The binder covers a broad surface of XapR, a DNA-binding transcriptional activator from Escherichia coli. This surface combines exposed strand edges, which offer backbone hydrogen bonds, with helices bearing hydrophobic side chains and arginines.

The target sequence is: MERVYRTDLKLLRYFLAVAEELHFGRAAARLNMSQPPLSIHIKELENQLGTQLFIRHSRSVVLTHAGKILMEESRRLLVNANNVLARIEQIGRGEAGRIELGVVGTAMWGRMRPVMRRFLRENPNVDVLFREKMPAMQMALLERRELDAGIWRMATEPPTGFYQLTVA

The starting 66-residue minibinder is: GREARFRMEDGKLVVTSSYDGEVIERYIPENDDYKDKSAVTMIYPPDSADLLLEDVETAYEVLSNQ

Backbone model:
Amino acid sequence: MERVYRTDLKLLRYFLAVAEELHFGRAAARLNMSQPPLSIHIKELENQLGTQLFIRHSRSVVLTHAGKILMEESRRLLVNANNVLARIEQIGRGEAGRIELGVVGTAMWGRMRPVMRRFLRENPNVDVLFREKMPAMQMALLERRELDAGIWRMATEPPTGFYQLTVA
Amino acid sequence: GREARFRMEDGKLVVTSSYDGEVIERYIPENDDYKDKSAVTMIYPPDSADLLLEDVETAYEVLSNQ
Repeated sequence: MERVYRTDLKLLRYFLAVAEELHFGRAAARLNMSQPPLSIHIKELENQLGTQLFIRHSRSVVLTHAGKILMEESRRLLVNANNVLARIEQIGRGEAGRIELGVVGTAMWGRMRPVMRRFLRENPNVDVLFREKMPAMQMALLERRELDAGIWRMATEPPTGFYQLTVA
Repeated sequence: GREARFRMEDGKLVVTSSYDGEVIERYIPENDDYKDKSAVTMIYPPDSADLLLEDVETAYEVLSNQ
């Protein structure tokens, strides 16, 4: 049965606006819409998921436990969707692709110079950006698709939920 | 933060480095003999593989031929 697959990304955008504002009127203003249709869309999302995402008191709106989880996951999903669309737009305009790689120390991109020469000679329309970040930050950026891969010296087991590719 | 952008311009490898706001650009000559032999690993999540994977597989093929 198809239950979760019917949820529209629009409904997640509306939900996220309310979750961040904790106020339907301000969320509606942020979305350039009136409040009644926003409230209807939030109810529709809650009905599709079979659970409440907000608790409304007379003067306050708070997230339920499910709402807090959905807020975090909605941010990740929407960033991923935007990254896909942005990449397709770049391809349509013929712009150079970009690969963003995390390193722990700046000596690593020195190590990568011979590799980058060969790679970029064969792929001249690509830019490669190395960013120095601590490992925990790299993993967060990888999960959010704000970094494409990490380049590390260690060849031990990858962190749970990650793949590894040995580079020589 | 610290970062470096690598790109090919007119057949020459160009690197633009930024160290805490200070930006330096130089090209790397063909006779560059940086010879660090340390093992290097690329780490990535499964979900990003579909978008990055073609570029990463190309990099892997180039690296594996070293």

The binder's first strand pairs with target residues Val128 to Glu132, its fourth strand runs between target strands around Trp152 and Leu165, and its helix lies near target Phe119. All structures and changes in binding described here come from computation, and none has been checked by experiment. Each mutant is made from the current lead, initially the starting design, and every substitution is in the binder.

## Mutant 1: Phe6Leu

In this binder, Phe6Leu is predicted to reduce binding sharply. Phe6, on the first strand, nestles among target Trp109, Arg113, Met116 and Phe130. The mutant cannot be placed reliably on the target, so its contacts are unknown, but leucine may be too small to replace the ring. Phe6 stays.

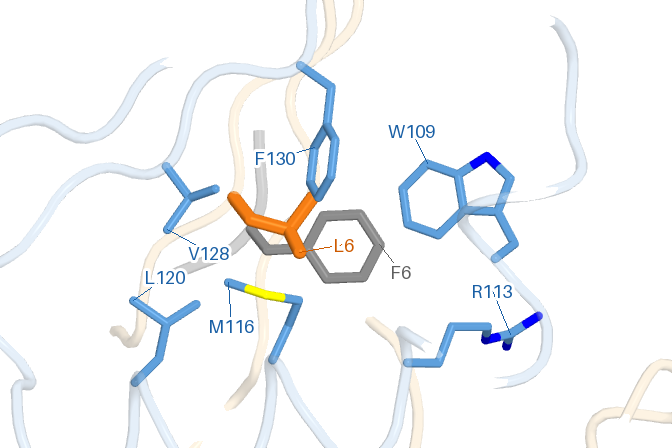
Phe6Leu near target Trp109, Arg113, Met116 and Phe130, with the old side chain gray, the new one orange and target residues blue. Only one of the repeated predictions is pictured each time, with dashes for its possible hydrogen bonds; a bond that most other predictions lack is treated as absent in the text.

## Mutant 2: Ala39Ser/Pro45Met

As a result of Ala39Ser/Pro45Met, predicted affinity increases. These loop positions flank the fourth strand. Ser39 gains a backbone hydrogen bond with target Met154, while Met45 keeps proline's contacts with target Leu142 and Phe162 and also reaches Glu143. Either substitution could be responsible, and both enter the current lead.

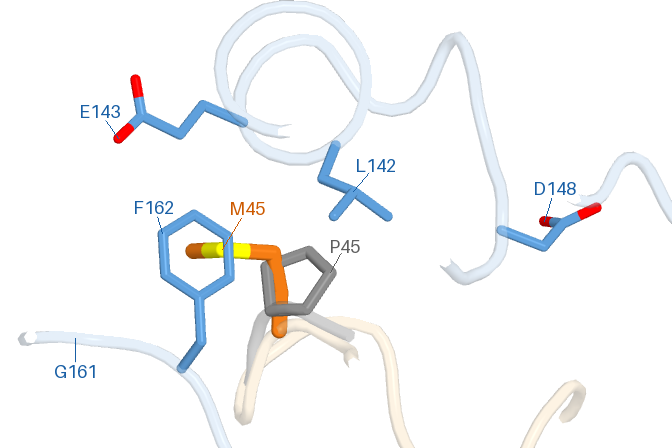
Pro45Met beside target Leu142, Glu143 and Phe162.

## Mutant 3: Ala4Val/Ala59Asn

Versus the current lead, Ala4Val/Ala59Asn is expected to bind equally well. Val4 touches target Trp109 just as alanine does. In the helix, Asn59 trades contact with target Phe119 for a hydrogen bond to Arg118, perhaps an even exchange. Neither is kept.

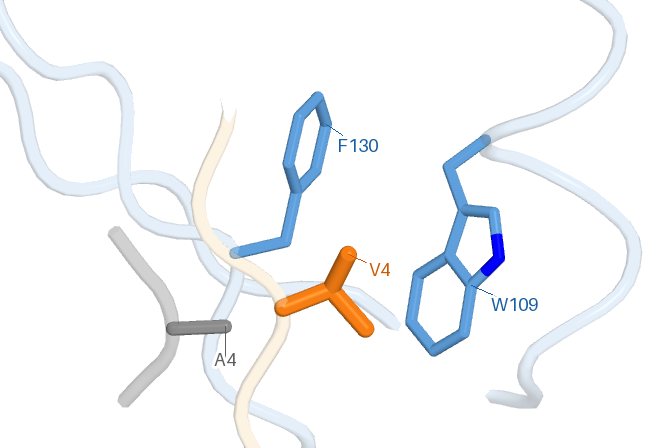
Ala4Val beside target Trp109 and Phe130.

## Mutant 4: Asp32Met/Ser48His

Asp32Met/Ser48His greatly reduces modelled binding. The binder's loop residue Asp32 forms salt bridges with target Arg113 and Arg117, which uncharged methionine cannot maintain. His48 adds a hydrogen bond to the backbone of target Leu142. The lost charge pairing is the likelier cause, although neither substitution is tested alone. Both are discarded.

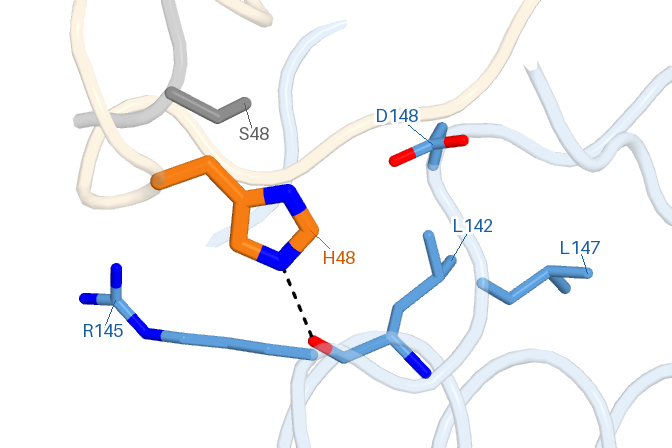
Ser48His near target Leu142 and Arg145.

## Mutant 5: Ser17Glu/Ser39Ala

With Ser17Glu/Ser39Ala, computed affinity rises. On the second strand, Ser17 has no lasting contact, whereas the longer glutamate reaches target Trp109 and hydrogen-bonds to it. Restoring Ala39 preserves the backbone bond with target Met154, so that bond needs no serine. The contacts point to Glu17, without isolating it, and the pair is carried forward.

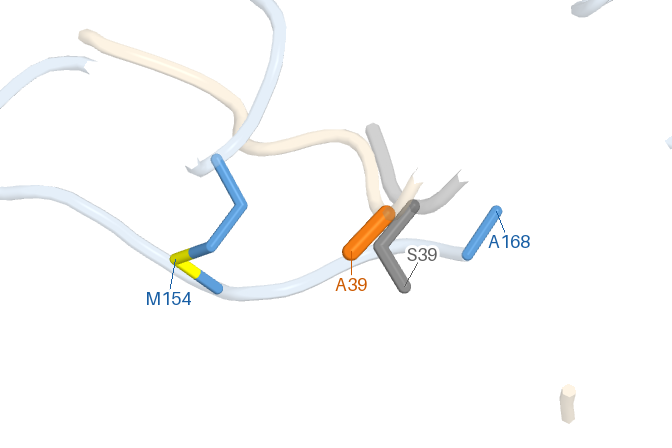
Ser39Ala with target Met154 and Ala168.

## Mutant 6: Leu13Met/Thr41His

The Leu13Met/Thr41His mutant is predicted to be a far weaker binder than the current lead. Met13 extends beyond target Arg117 to Arg113, Met116 and Leu120. On the fourth strand, Thr41 pairs with the backbone of target Trp152, but His41 pairs with Val167 instead, and the binder shifts. The bulky ring may force the strand out of its original pairing. The lead is unchanged.

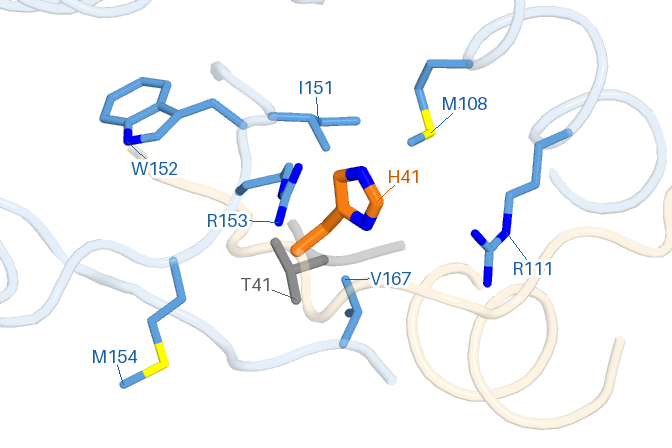
Thr41His near target Ile151, Trp152 and Val167, with the old binder laid onto the new pose.

## Mutant 7: Arg7Pro/Asn65Gly

In the model, Arg7Pro/Asn65Gly reduces binding severely. Pro7 loses arginine's salt bridge with target Asp127 and, lacking a backbone NH, may also distort the first strand. Asn65 only grazes target Arg118, so its replacement seems the lesser suspect. Both are dropped.

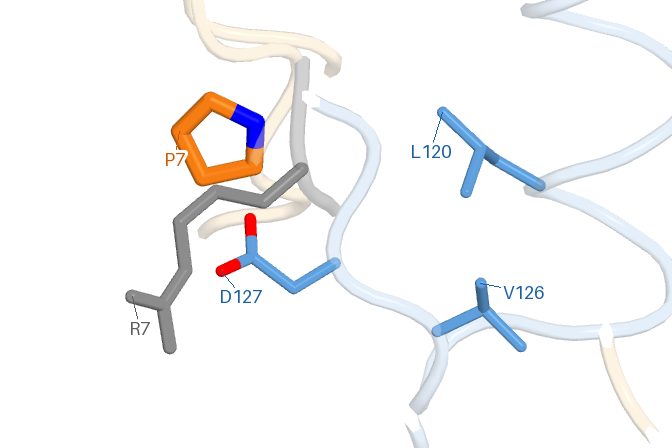
Arg7Pro beside target Val126 and Asp127.

## Mutant 8: Arg2Tyr

After Arg2Tyr, predicted affinity holds. Both residues lie against target Thr106 and Glu132 and form a backbone hydrogen bond with Glu132, suggesting that this end of the strand does not depend on a positive charge. Arg2 remains.

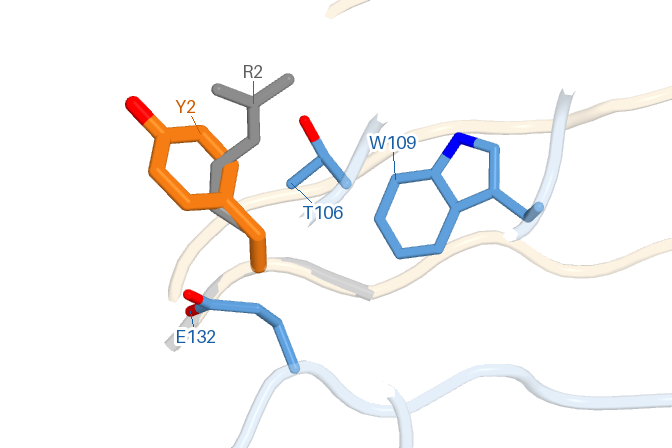
Arg2Tyr near target Thr106 and Glu132.

## Mutant 9: Asp55Leu

Against the current lead, Asp55Leu is predicted to be the stronger binder. Asp55, in the helix, touches only target Ile99, while leucine also reaches Leu101, Met116 and Phe119. Burying a charge among such hydrophobic residues is costly, so leucine plausibly both removes a penalty and fills the space. Contacts around binder Ala39 and Thr41 also rearrange. Leu55 joins the lead.

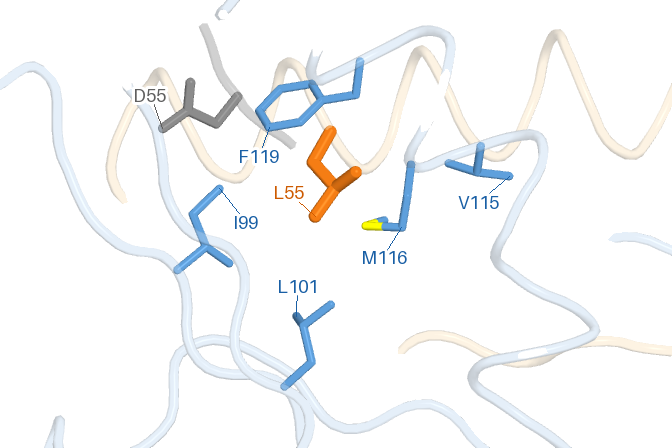
Asp55Leu among target Ile99, Leu101, Met116 and Phe119, with the old binder laid onto the new pose.

## Mutant 10: Met8Phe/Ser38Ala

Met8Phe/Ser38Ala does not appreciably alter predicted binding. Phe8 still meets target Leu120 and Arg121 but loses Pro124. Ala38 gives up serine's hydrogen bond to target Arg153 while keeping the backbone bond to Arg111, so the hydroxyl appears dispensable. Neither is adopted.

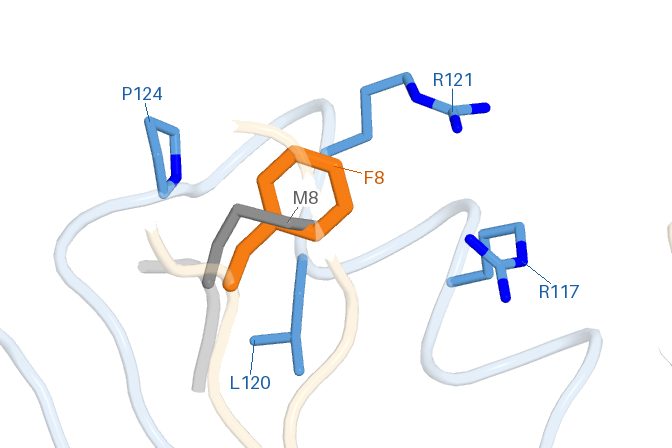
Met8Phe near target Leu120, Arg121 and Pro124.

## Mutant 11: Glu54Gln

Following Glu54Gln, computed affinity stays level. In the helix, Glu54 touches target Phe119 and hydrogen-bonds to Asn123, but sits near the like charge of Glu122. Glutamine removes the repulsion and largely loses those contacts, effects that may cancel. Glu54 is retained.

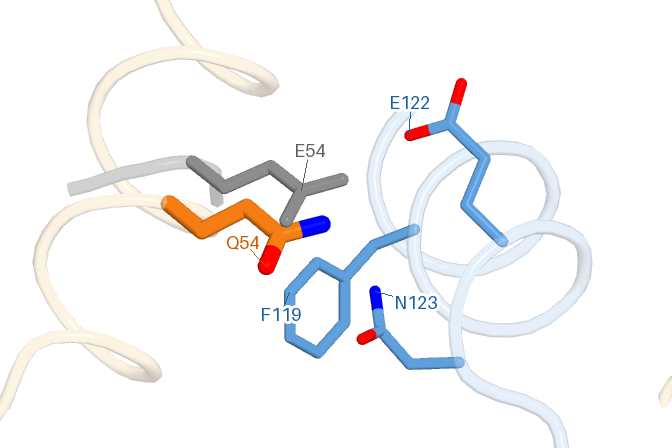
Glu54Gln beside target Phe119, Glu122 and Asn123.

## Mutant 12: Glu3Leu/Ser64Gln

Glu3Leu/Ser64Gln is modelled to bind about as well as the current lead. Leu3 keeps contact with target Arg131 and adds Leu129, while Gln64, like serine, merely brushes target Val167. Extra hydrophobic contact evidently does not guarantee a gain, and the lead stands.

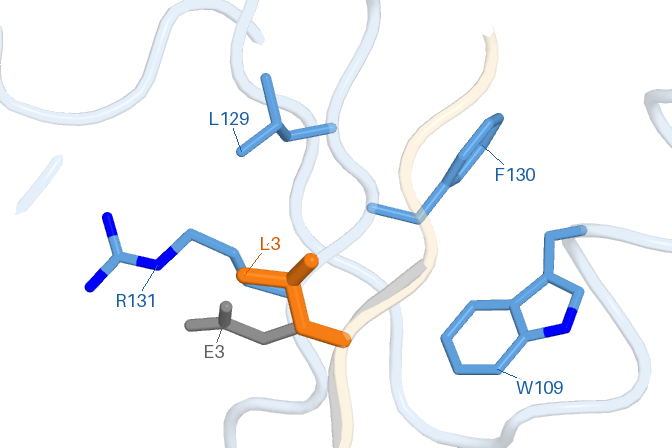
Glu3Leu beside target Leu129 and Arg131.

## Mutant 13: Tyr34Leu/Thr41Asn

In this binder, Tyr34Leu/Thr41Asn leaves predicted binding much the same. Leu34 loses tyrosine's loop contact with target Pro114. Asn41 preserves the backbone pairing with target Trp152 and, like threonine, hydrogen-bonds to Thr166 and the Met154 backbone. A compact polar residue seems to fit where histidine does not. Neither substitution is kept.

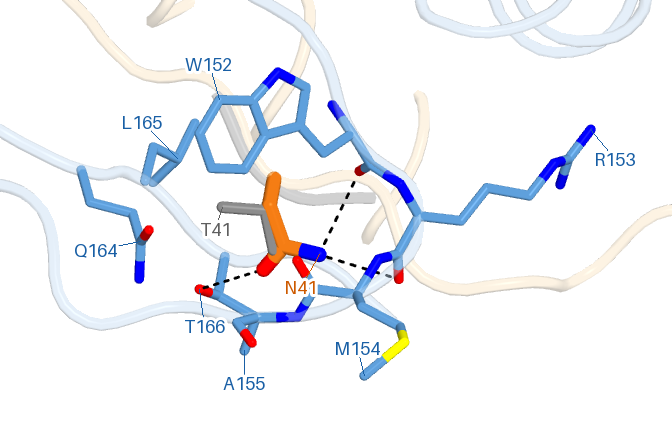
Thr41Asn among target Trp152, Met154 and Thr166.

## Mutant 14: Ala59Val

With Ala59Val, modelled affinity holds steady. Both side chains rest against target Val115. Together with the earlier asparagine, this suggests that the helix position has room for modest growth but gains little from it. Ala59 stays.

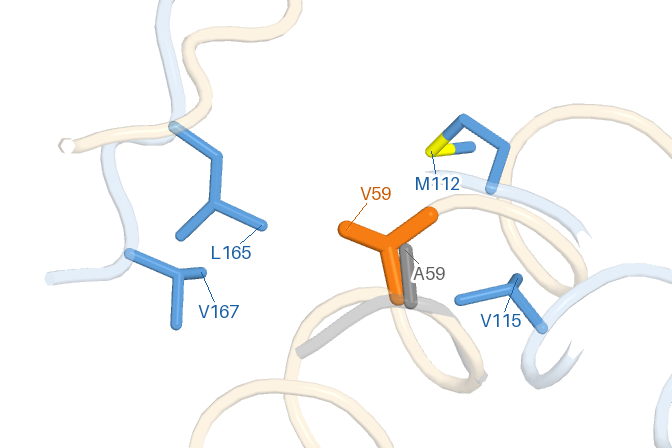
Ala59Val beside target Val115.

## Mutant 15: Leu55Gly

Versus the current lead, Leu55Gly is expected to be the weaker binder. Glycine abandons target Ile99, Leu101 and Met116, scarcely reaches Phe119, and may also loosen the helix. Since it is uncharged too, leucine's advantage probably involves filling the patch as well as removing aspartate's charge. Leu55 remains.

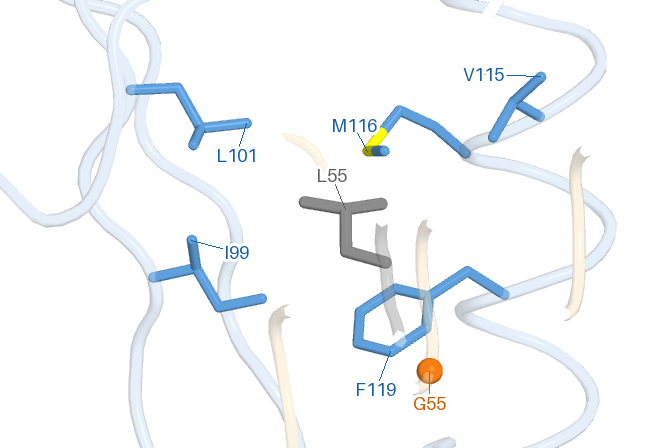
Leu55Gly amid target Ile99, Leu101, Met116 and Phe119.

## Mutant 16: Met42Thr

Met42Thr makes no clear difference to computed binding. Threonine loses side-chain contact with target Leu165 but keeps the backbone bond to it and still touches Ile151. Strand pairing may matter more here than side-chain length. The lead keeps Met42.

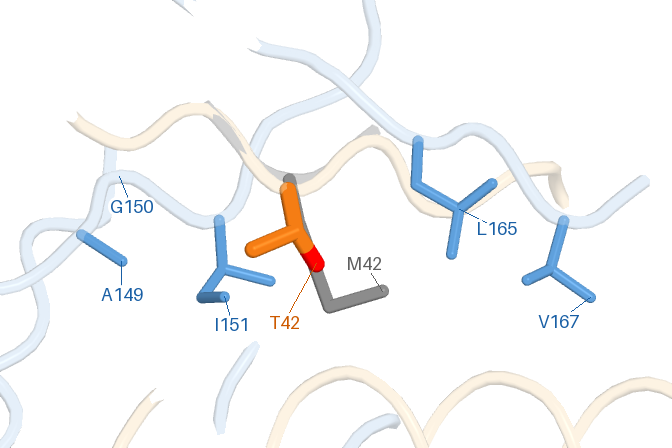
Met42Thr near target Ile151 and Leu165.

## Mutant 17: Leu13Met/Val40Ile

As a result of Leu13Met/Val40Ile, predicted affinity barely moves. Met13 again spreads toward target Arg113, Met116 and Leu120. Ile40 exchanges contact with target Arg111 for Met108 and Ile151, keeping its backbone bond with Val167. Met13 is tolerated here, which further implicates His41 in mutant 6. Neither substitution is adopted.

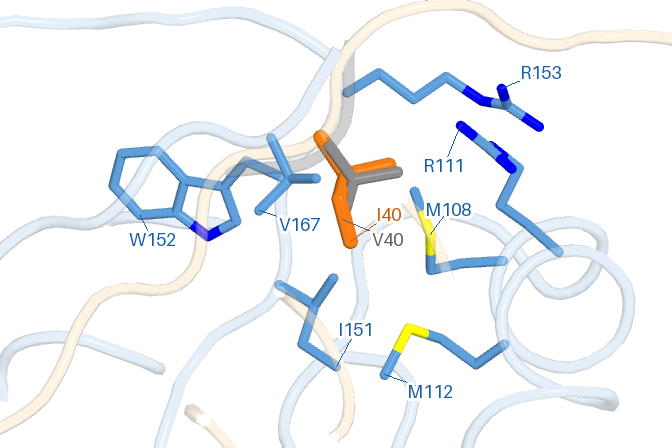
Val40Ile among target Met108, Arg111, Ile151 and Val167.

## The resulting design

The best design carries Ser17Glu/Pro45Met/Asp55Leu. It is predicted to bind far better than the starting design, and its interface is modelled with confidence.

Its sequence is: GREARFRMEDGKLVVTESYDGEVIERYIPENDDYKDKSAVTMIYMPDSADLLLELVETAYEVLSNQ

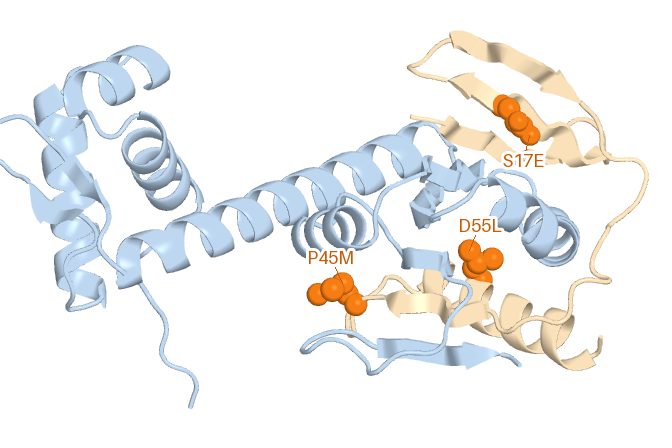
The whole final complex, with the target pale blue, the binder pale orange and side chains that differ from the start as orange spheres.

The predictions favor a binder that pairs its first and fourth strands with XapR's strand edges and fills the neighboring hydrophobic patches. The clearest side-chain preferences, each tested alone, are phenylalanine at binder position 6, against target Trp109, Met116 and Phe130, and leucine at 55, against target Ile99, Leu101, Met116 and Phe119.

Paired substitutions give less certain support to binder Glu17 at target Trp109, Met45 at target Leu142 and Phe162, Asp32 among the target's arginines, and Arg7 opposite target Asp127. Binder position 41 appears to need a compact hydrogen-bonding residue such as threonine or asparagine.

Binder positions 2, 42, 54 and 59 accept the alternatives tried without predicted gain. The predictions argue against shrinking Phe6 or placing aspartate or glycine at 55 and, more tentatively, against proline in the first strand, a bulky ring at 41 or loss of the negative charge at 32.